The target was YqjI, a bacterial transcriptional regulator. Its binding site combined a patch of aromatic side chains on helices with neighbouring strands and loops rich in arginine, lysine and glutamine.

Target sequence: MKRMCCGGLTDQGYWKSLINTGLTKLLVLKVLSKGPNHGYGILKELESITSGCCVPTFGTVYPILKELTRDGYAKVREDRQLKGAQKRRVYTLTPLGFEAYRTALEAWRSTIPYIYKAVESDDLVFIEDIRARLSG

Starting minibinder, 63 residues: ESAAEIIELLKRALKELRKRAKDESDRDIIDILEEGLDDLAYDLDDGDYIYEFMQAVYDFMFA

The binder met this site mainly through its second and third helices. All structures and binding outcomes here were computed, and none was measured. Each round made substitutions in the best design so far, called the template.

## Round 1: D38N

D38N left predicted binding about the same and was not kept. In binder helix 2, Asp38 had formed a salt bridge with target Arg89, whereas the neutral asparagine only grazed target Lys87. That salt bridge appeared dispensable.

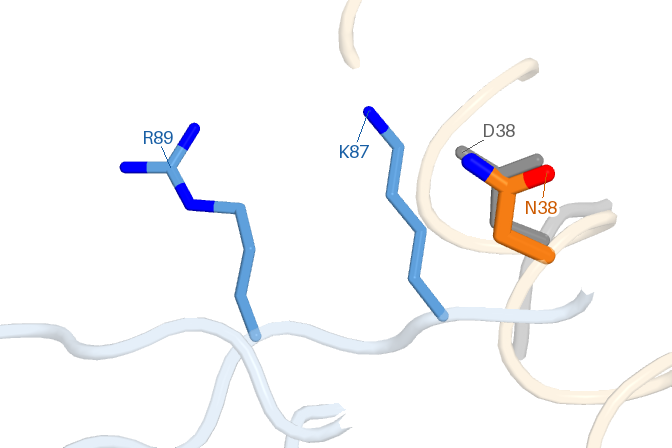
D38N near target Lys87 and Arg89, with the old side chain gray, the new one orange and target residues blue. Each close-up shows one of several predicted models, with close polar atoms joined by dashes; the text counts only contacts that most of the models share.

## Round 2: Y42E

Y42E was predicted to bind about as tightly as the template, which stayed in place. Tyr42 in helix 2 had lain against target residues from Asp79 to Arg88, while glutamate touched only Arg88. Elsewhere, salt bridges to target Lys66 disappeared and binder Asp46 gained one with target Lys44, so gains may have offset losses.

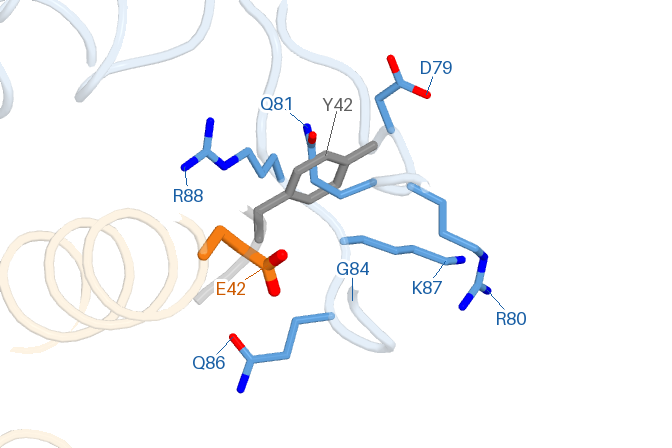
Y42E beside target Asp79, Gln81, Gln86 and Arg88.

## Round 3: E34Q+D39S+Y42R

E34Q+D39S+Y42R was predicted to bind more weakly and was dropped. It could not be placed reliably on the target. Binder Glu34 had made no steady contact, but Asp39 had hydrogen-bonded to the target's Tyr40 backbone and Tyr62, and paired with its Arg88. Removing that acid while adding arginine near Arg88 may have spoiled the charge match.

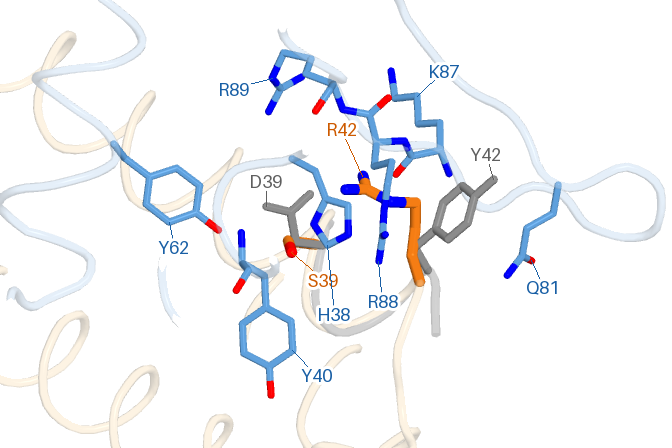
Y42R and D39S laid onto the template's pose, near target Tyr40, Tyr62 and Arg88.

## Round 4: K11R+I32T+Y49F

Predicted binding was essentially unchanged by K11R+I32T+Y49F, so the template stood. Binder position 11 still only brushed target Gln86, and Thr32 preserved isoleucine's contacts with target Phe58, Tyr62 and Pro63. In helix 3, Phe49 gave up tyrosine's hydrogen bond to target Glu47 but reached target Phe58, possibly an even trade.

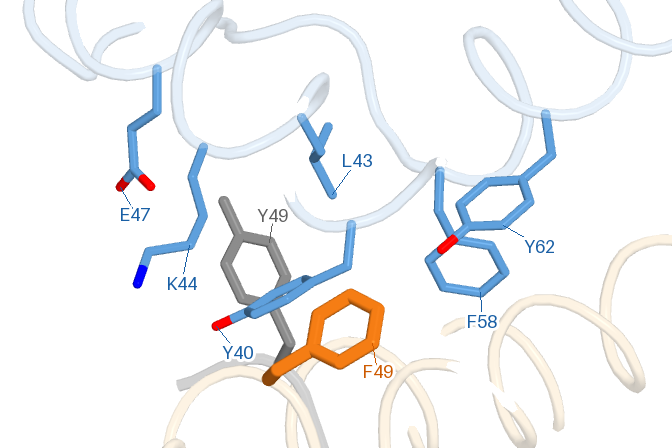
Y49F among target Tyr40, Leu43, Glu47 and Phe58.

## Round 5: E35L+L40N+Y42F

With E35L+L40N+Y42F, the design was predicted to bind more weakly and was set aside. No dependable pose emerged. Leucine could not reproduce binder Glu35's salt bridge to target Arg89 or hydrogen bond to target Tyr91. Binder Leu40, which had touched target Tyr40, became polar, and binder Tyr42 lost its hydroxyl. Any of these could have contributed.

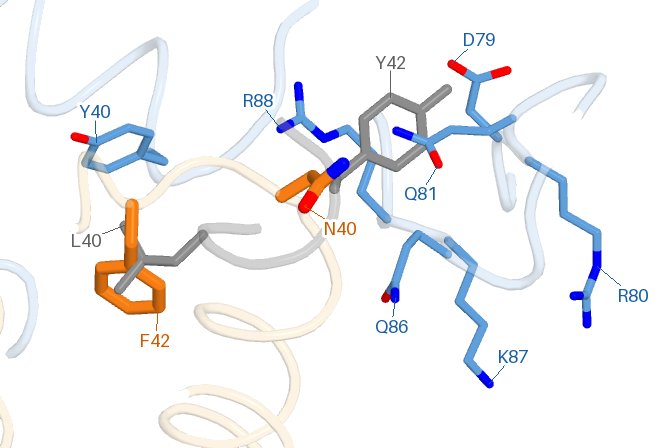
Y42F and L40N overlaid on the template's pose, with target Tyr40, Asp79 and Arg88.

## Round 6: D43H

D43H was predicted to bind far more tightly and became the template. In the loop after binder helix 2, Asp43 had formed a salt bridge with target Arg88. Histidine hydrogen-bonded to that arginine and also rested against both it and target Tyr40. A polar ring plausibly suited these flat side chains better than a small acid did. Farther away, binder Asp28 gained a salt bridge with target Arg70.

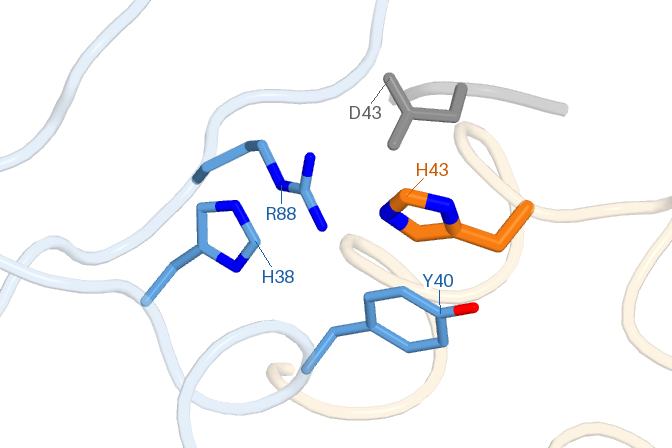
D43H with the old binder laid onto the new pose, near target His38, Tyr40 and Arg88.

## Round 7: L33Y+Y42S+D46V

L33Y+Y42S+D46V was discarded after being predicted to bind far more weakly. Its placement was uncertain, leaving only the old contacts as clues. Binder Leu33 had touched target Phe58, Tyr42 had covered the target loop around Gln86, and Asp46 had engaged target Tyr40 and Lys44. Crowding, lost surface and lost charge were all possible causes.

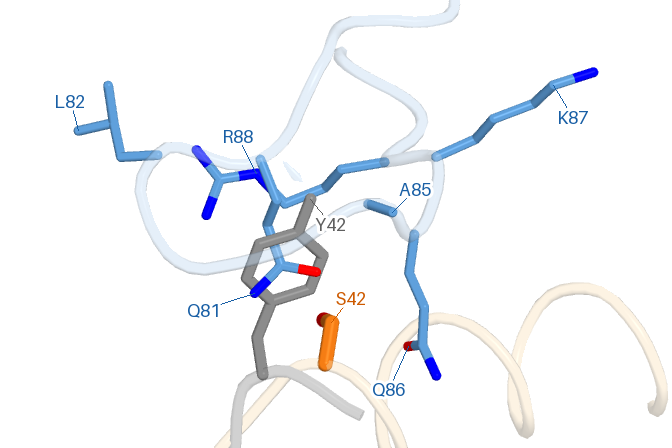
Y42S beside target Leu82, Ala85, Gln86 and Arg88.

## Round 8: K11E+I32L+D39I

The variant K11E+I32L+D39I was predicted to bind much more weakly and was not retained. No convincing complex was modelled. Isoleucine could not supply binder Asp39's hydrogen bonds or salt bridge, making it a plausible culprit. However, reversing the charge of binder Lys11 near target Gln86, or reshaping binder Ile32 beside target Phe58, could also have mattered.

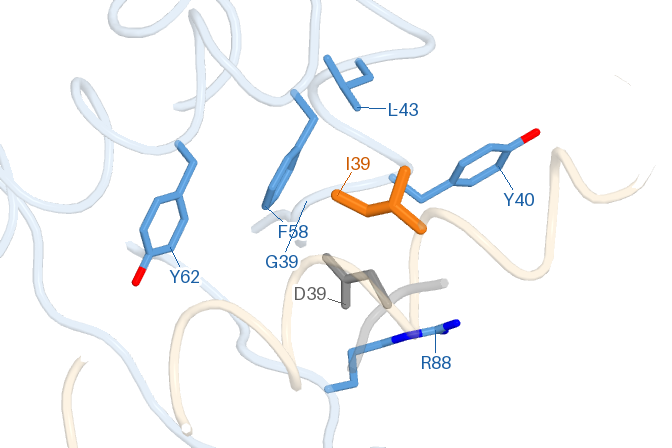
D39I near target Tyr40, Tyr62 and Arg88.

## Round 9: K11N+D38N+Y49F

K11N+D38N+Y49F was predicted to bind more tightly, and all three joined His43 in the template. Binder Asn11 lost lysine's hydrogen bond to target Gln86, while Asn38 touched that glutamine and hydrogen-bonded to the target's Lys87 backbone. Binder Phe49 shed a hydrogen bond to target Tyr62 but remained nestled among target Tyr40, Leu43, Phe58 and Tyr62. The gain could not be assigned to one substitution, and D38N alone had made little difference in the starting design.

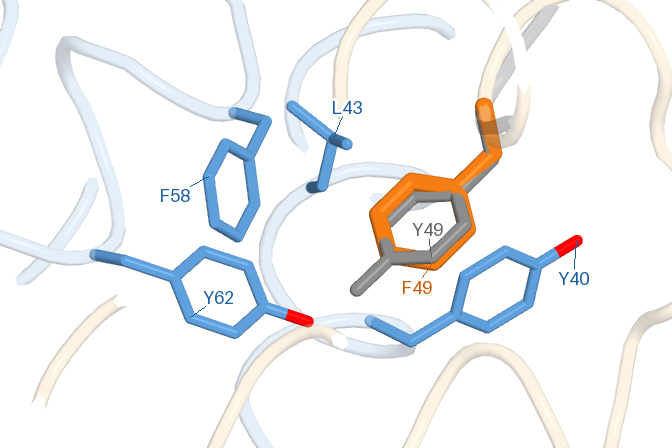
Y49F surrounded by target Tyr40, Leu43, Phe58 and Tyr62.

## Round 10: I32N

I32N weakened predicted binding and was not kept. Ile32 in helix 2 had leaned on target Phe58, Pro63 and Lys66, whereas asparagine touched only target Tyr62. A polar amide was probably a poor match for this largely nonpolar patch.

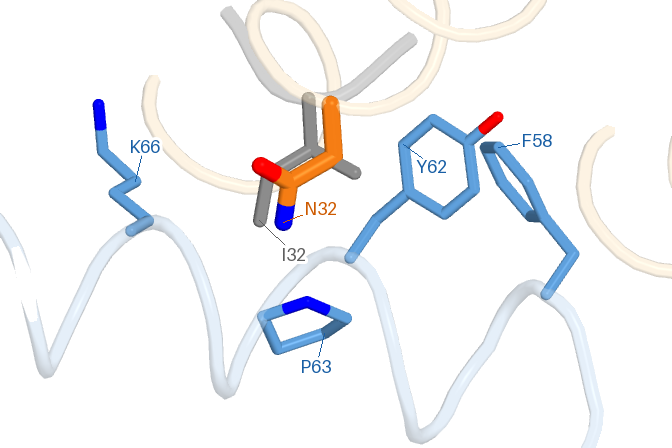
I32N facing target Phe58, Tyr62, Pro63 and Lys66.

## Round 11: D46Y

With D46Y, the binder was predicted to bind far more weakly, so the template kept its aspartate. This loop residue had hydrogen-bonded to target Tyr40 and formed a salt bridge with target Lys44. The variant had no reliable pose, perhaps because tyrosine removed the charge, added too much bulk, or both.

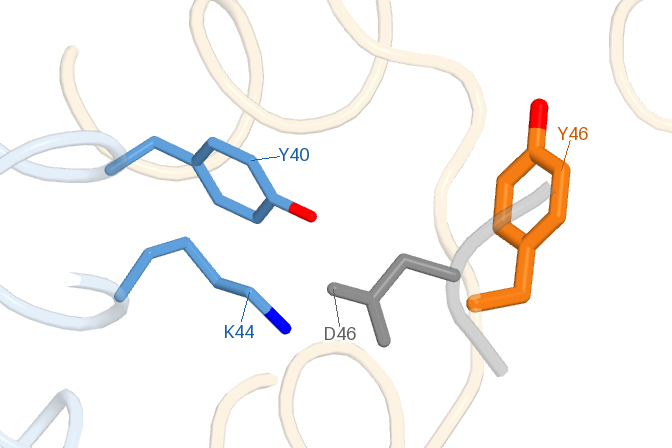
D46Y next to target Tyr40 and Lys44.

## Round 12: I29T+I32N+F53I

I29T+I32N+F53I was predicted to bind more weakly and was dropped. Binder position 29 made no lasting contact either way, and Ile53 still reached target Phe58. Binder Asn32 again lost that ring, and Asp39 lost its hydrogen bond to the target's Tyr40 backbone. Given round 10, I32N may have been enough to explain the decline.

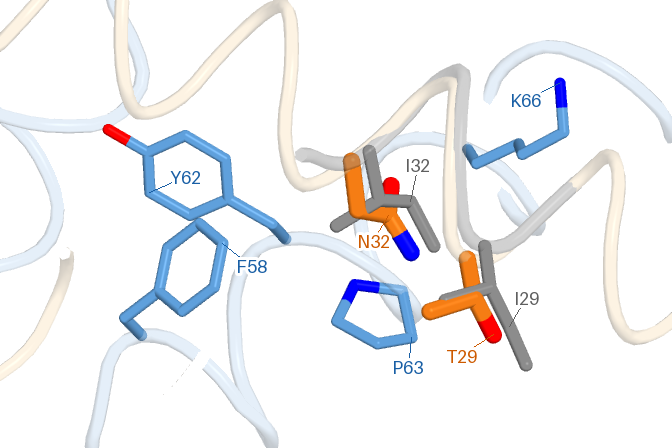
I32N and I29T with target Phe58, Tyr62, Pro63 and Lys66.

## Round 13: A41L+Y42E+A56T

Weaker binding was predicted for A41L+Y42E+A56T, and the template stayed. Binder Leu41 gained contact with target Gln86, and Thr56 remained against target Phe58. Binder Glu42 formed a salt bridge with target Arg88, but Asp39 and His43 lost their polar links to it. The new acid may have competed with its own neighbours for that arginine.

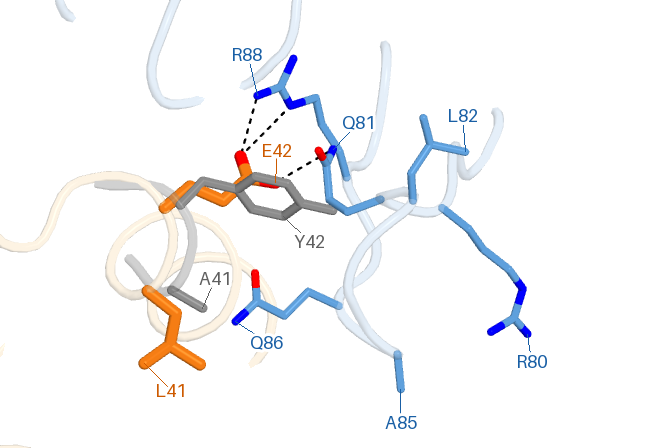
Y42E and A41L near target Gln81, Gln86 and Arg88.

## Round 14: S25K

S25K made no appreciable difference to predicted binding and was not adopted. Neither serine nor lysine at this helix 2 position held a steady contact with the target, which probably explained the indifference.

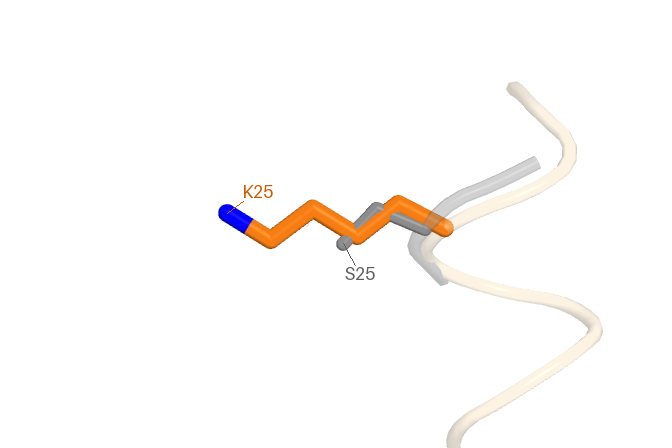
S25K, with no target residue close enough to be drawn.

## Round 15: D39V+Y42F+F49L

D39V+Y42F+F49L was predicted to bind far more weakly and was rejected. Its position on the target was unresolved. Valine removed binder Asp39's polar group, phenylalanine removed Tyr42's hydroxyl, and leucine replaced the Phe49 ring that had sat among the target's aromatics. Every replacement of Asp39 had now accompanied a decline, though always alongside other substitutions.

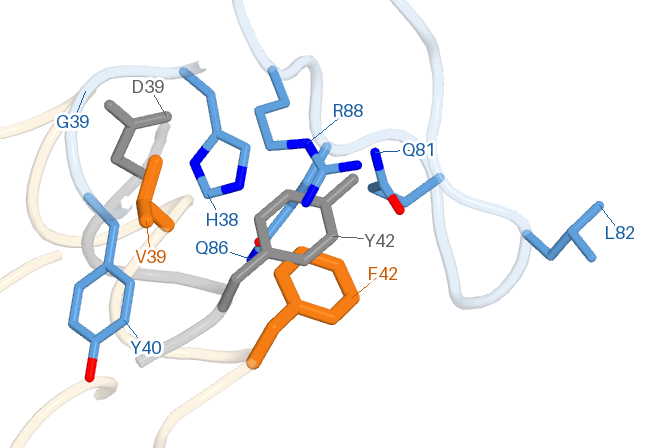
Y42F and D39V near target Tyr40, Gln86 and Arg88.

## Round 16: N11K

The reversal N11K was predicted to bind about equally well, so Asn11 stayed. Lysine in helix 1 restored the hydrogen bond to target Gln86 without evident benefit. This suggested that the gain in round 9 came from Asn38, Phe49 or both.

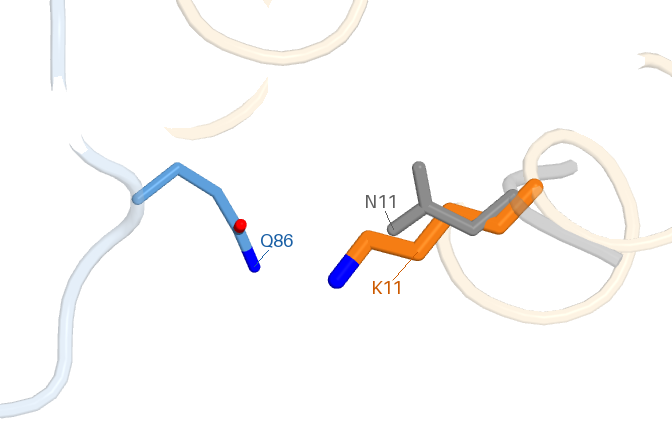
N11K beside target Gln86.

## Round 17: E35D+Y42W+F49Y

E35D+Y42W+F49Y was predicted to bind more weakly and was not carried forward. Binder Asp35 kept the hydrogen bond to target Tyr91 but lost the salt bridge to target Arg89, perhaps for lack of reach. Binder Trp42 exchanged contacts with target Gln81 and Ala85 for Leu82, and binder Tyr49 regained its hydrogen bond to target Tyr62. Their individual effects could not be separated.

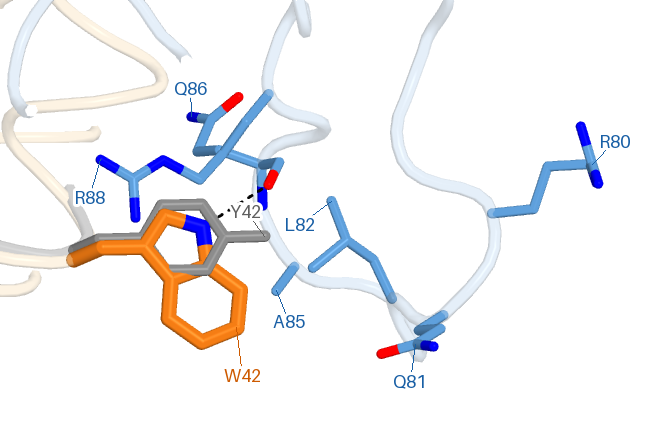
Y42W against target Leu82, Gln86 and Arg88.

## Round 18: Y42Q

Y42Q lowered predicted affinity, leaving the template unchanged. Glutamine hydrogen-bonded to target Arg88 but lost tyrosine's broad contact with target Gln81, Ala85 and Gln86, including a backbone hydrogen bond. The ring seemed useful in this template, although the tolerance of Y42E in round 2 suggested that its value depended on the surrounding sequence.

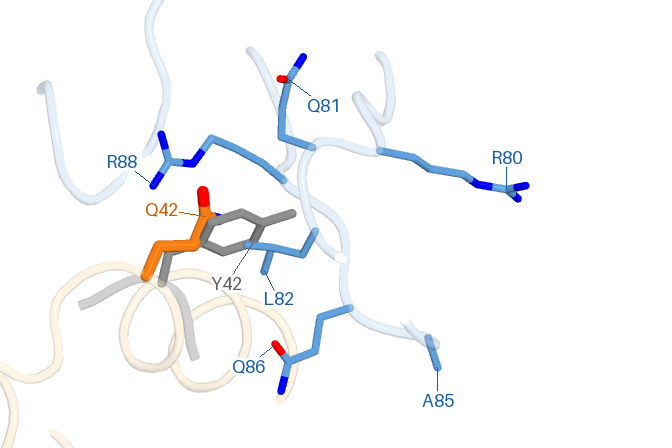
Y42Q near target Gln81, Ala85, Gln86 and Arg88.

## The final design

The best design came from round 9 and carried K11N+D38N+D43H+Y49F. It had a confidently modelled interface and was predicted to bind far more tightly than the start.

Final sequence: ESAAEIIELLNRALKELRKRAKDESDRDIIDILEEGLNDLAYHLDDGDFIYEFMQAVYDFMFA

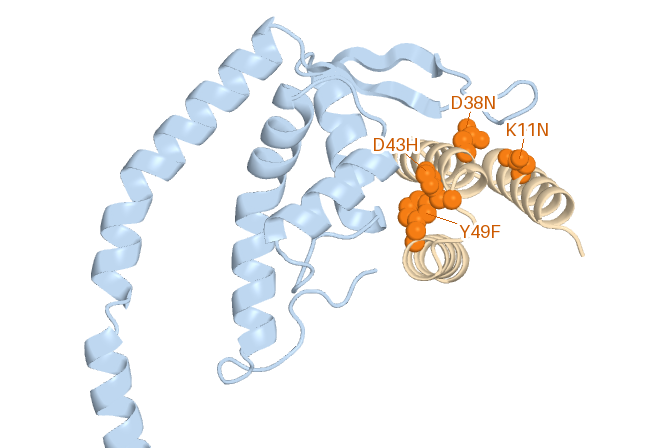
The final complex, with the target pale blue, the binder pale orange and the substituted side chains as orange spheres.

The predictions favored histidine at binder position 43, against target Tyr40 and Arg88, and aspartate at 46, beside target Tyr40 and Lys44. Single substitutions also supported isoleucine at 32 and, in the final template, tyrosine at 42. Evidence was less direct for binder Glu35 and Asp39, which paired with target Arg89 and Arg88, and for binder Asn38 and Phe49. The binder's nonpolar Leu33, Phe53 and Ala56 completed the cover over target Phe58, while its positions 11 and 25 tolerated change.

The changes to avoid were asparagine at 32, glutamine at 42, tyrosine at 46 and, probably, loss of the acid at 39 or shortening or removal of the one at 35. Overall, the predictions favored nonpolar side chains and rings over the target's aromatic patch, bordered by acids placed to reach its lysines and arginines without competing for them.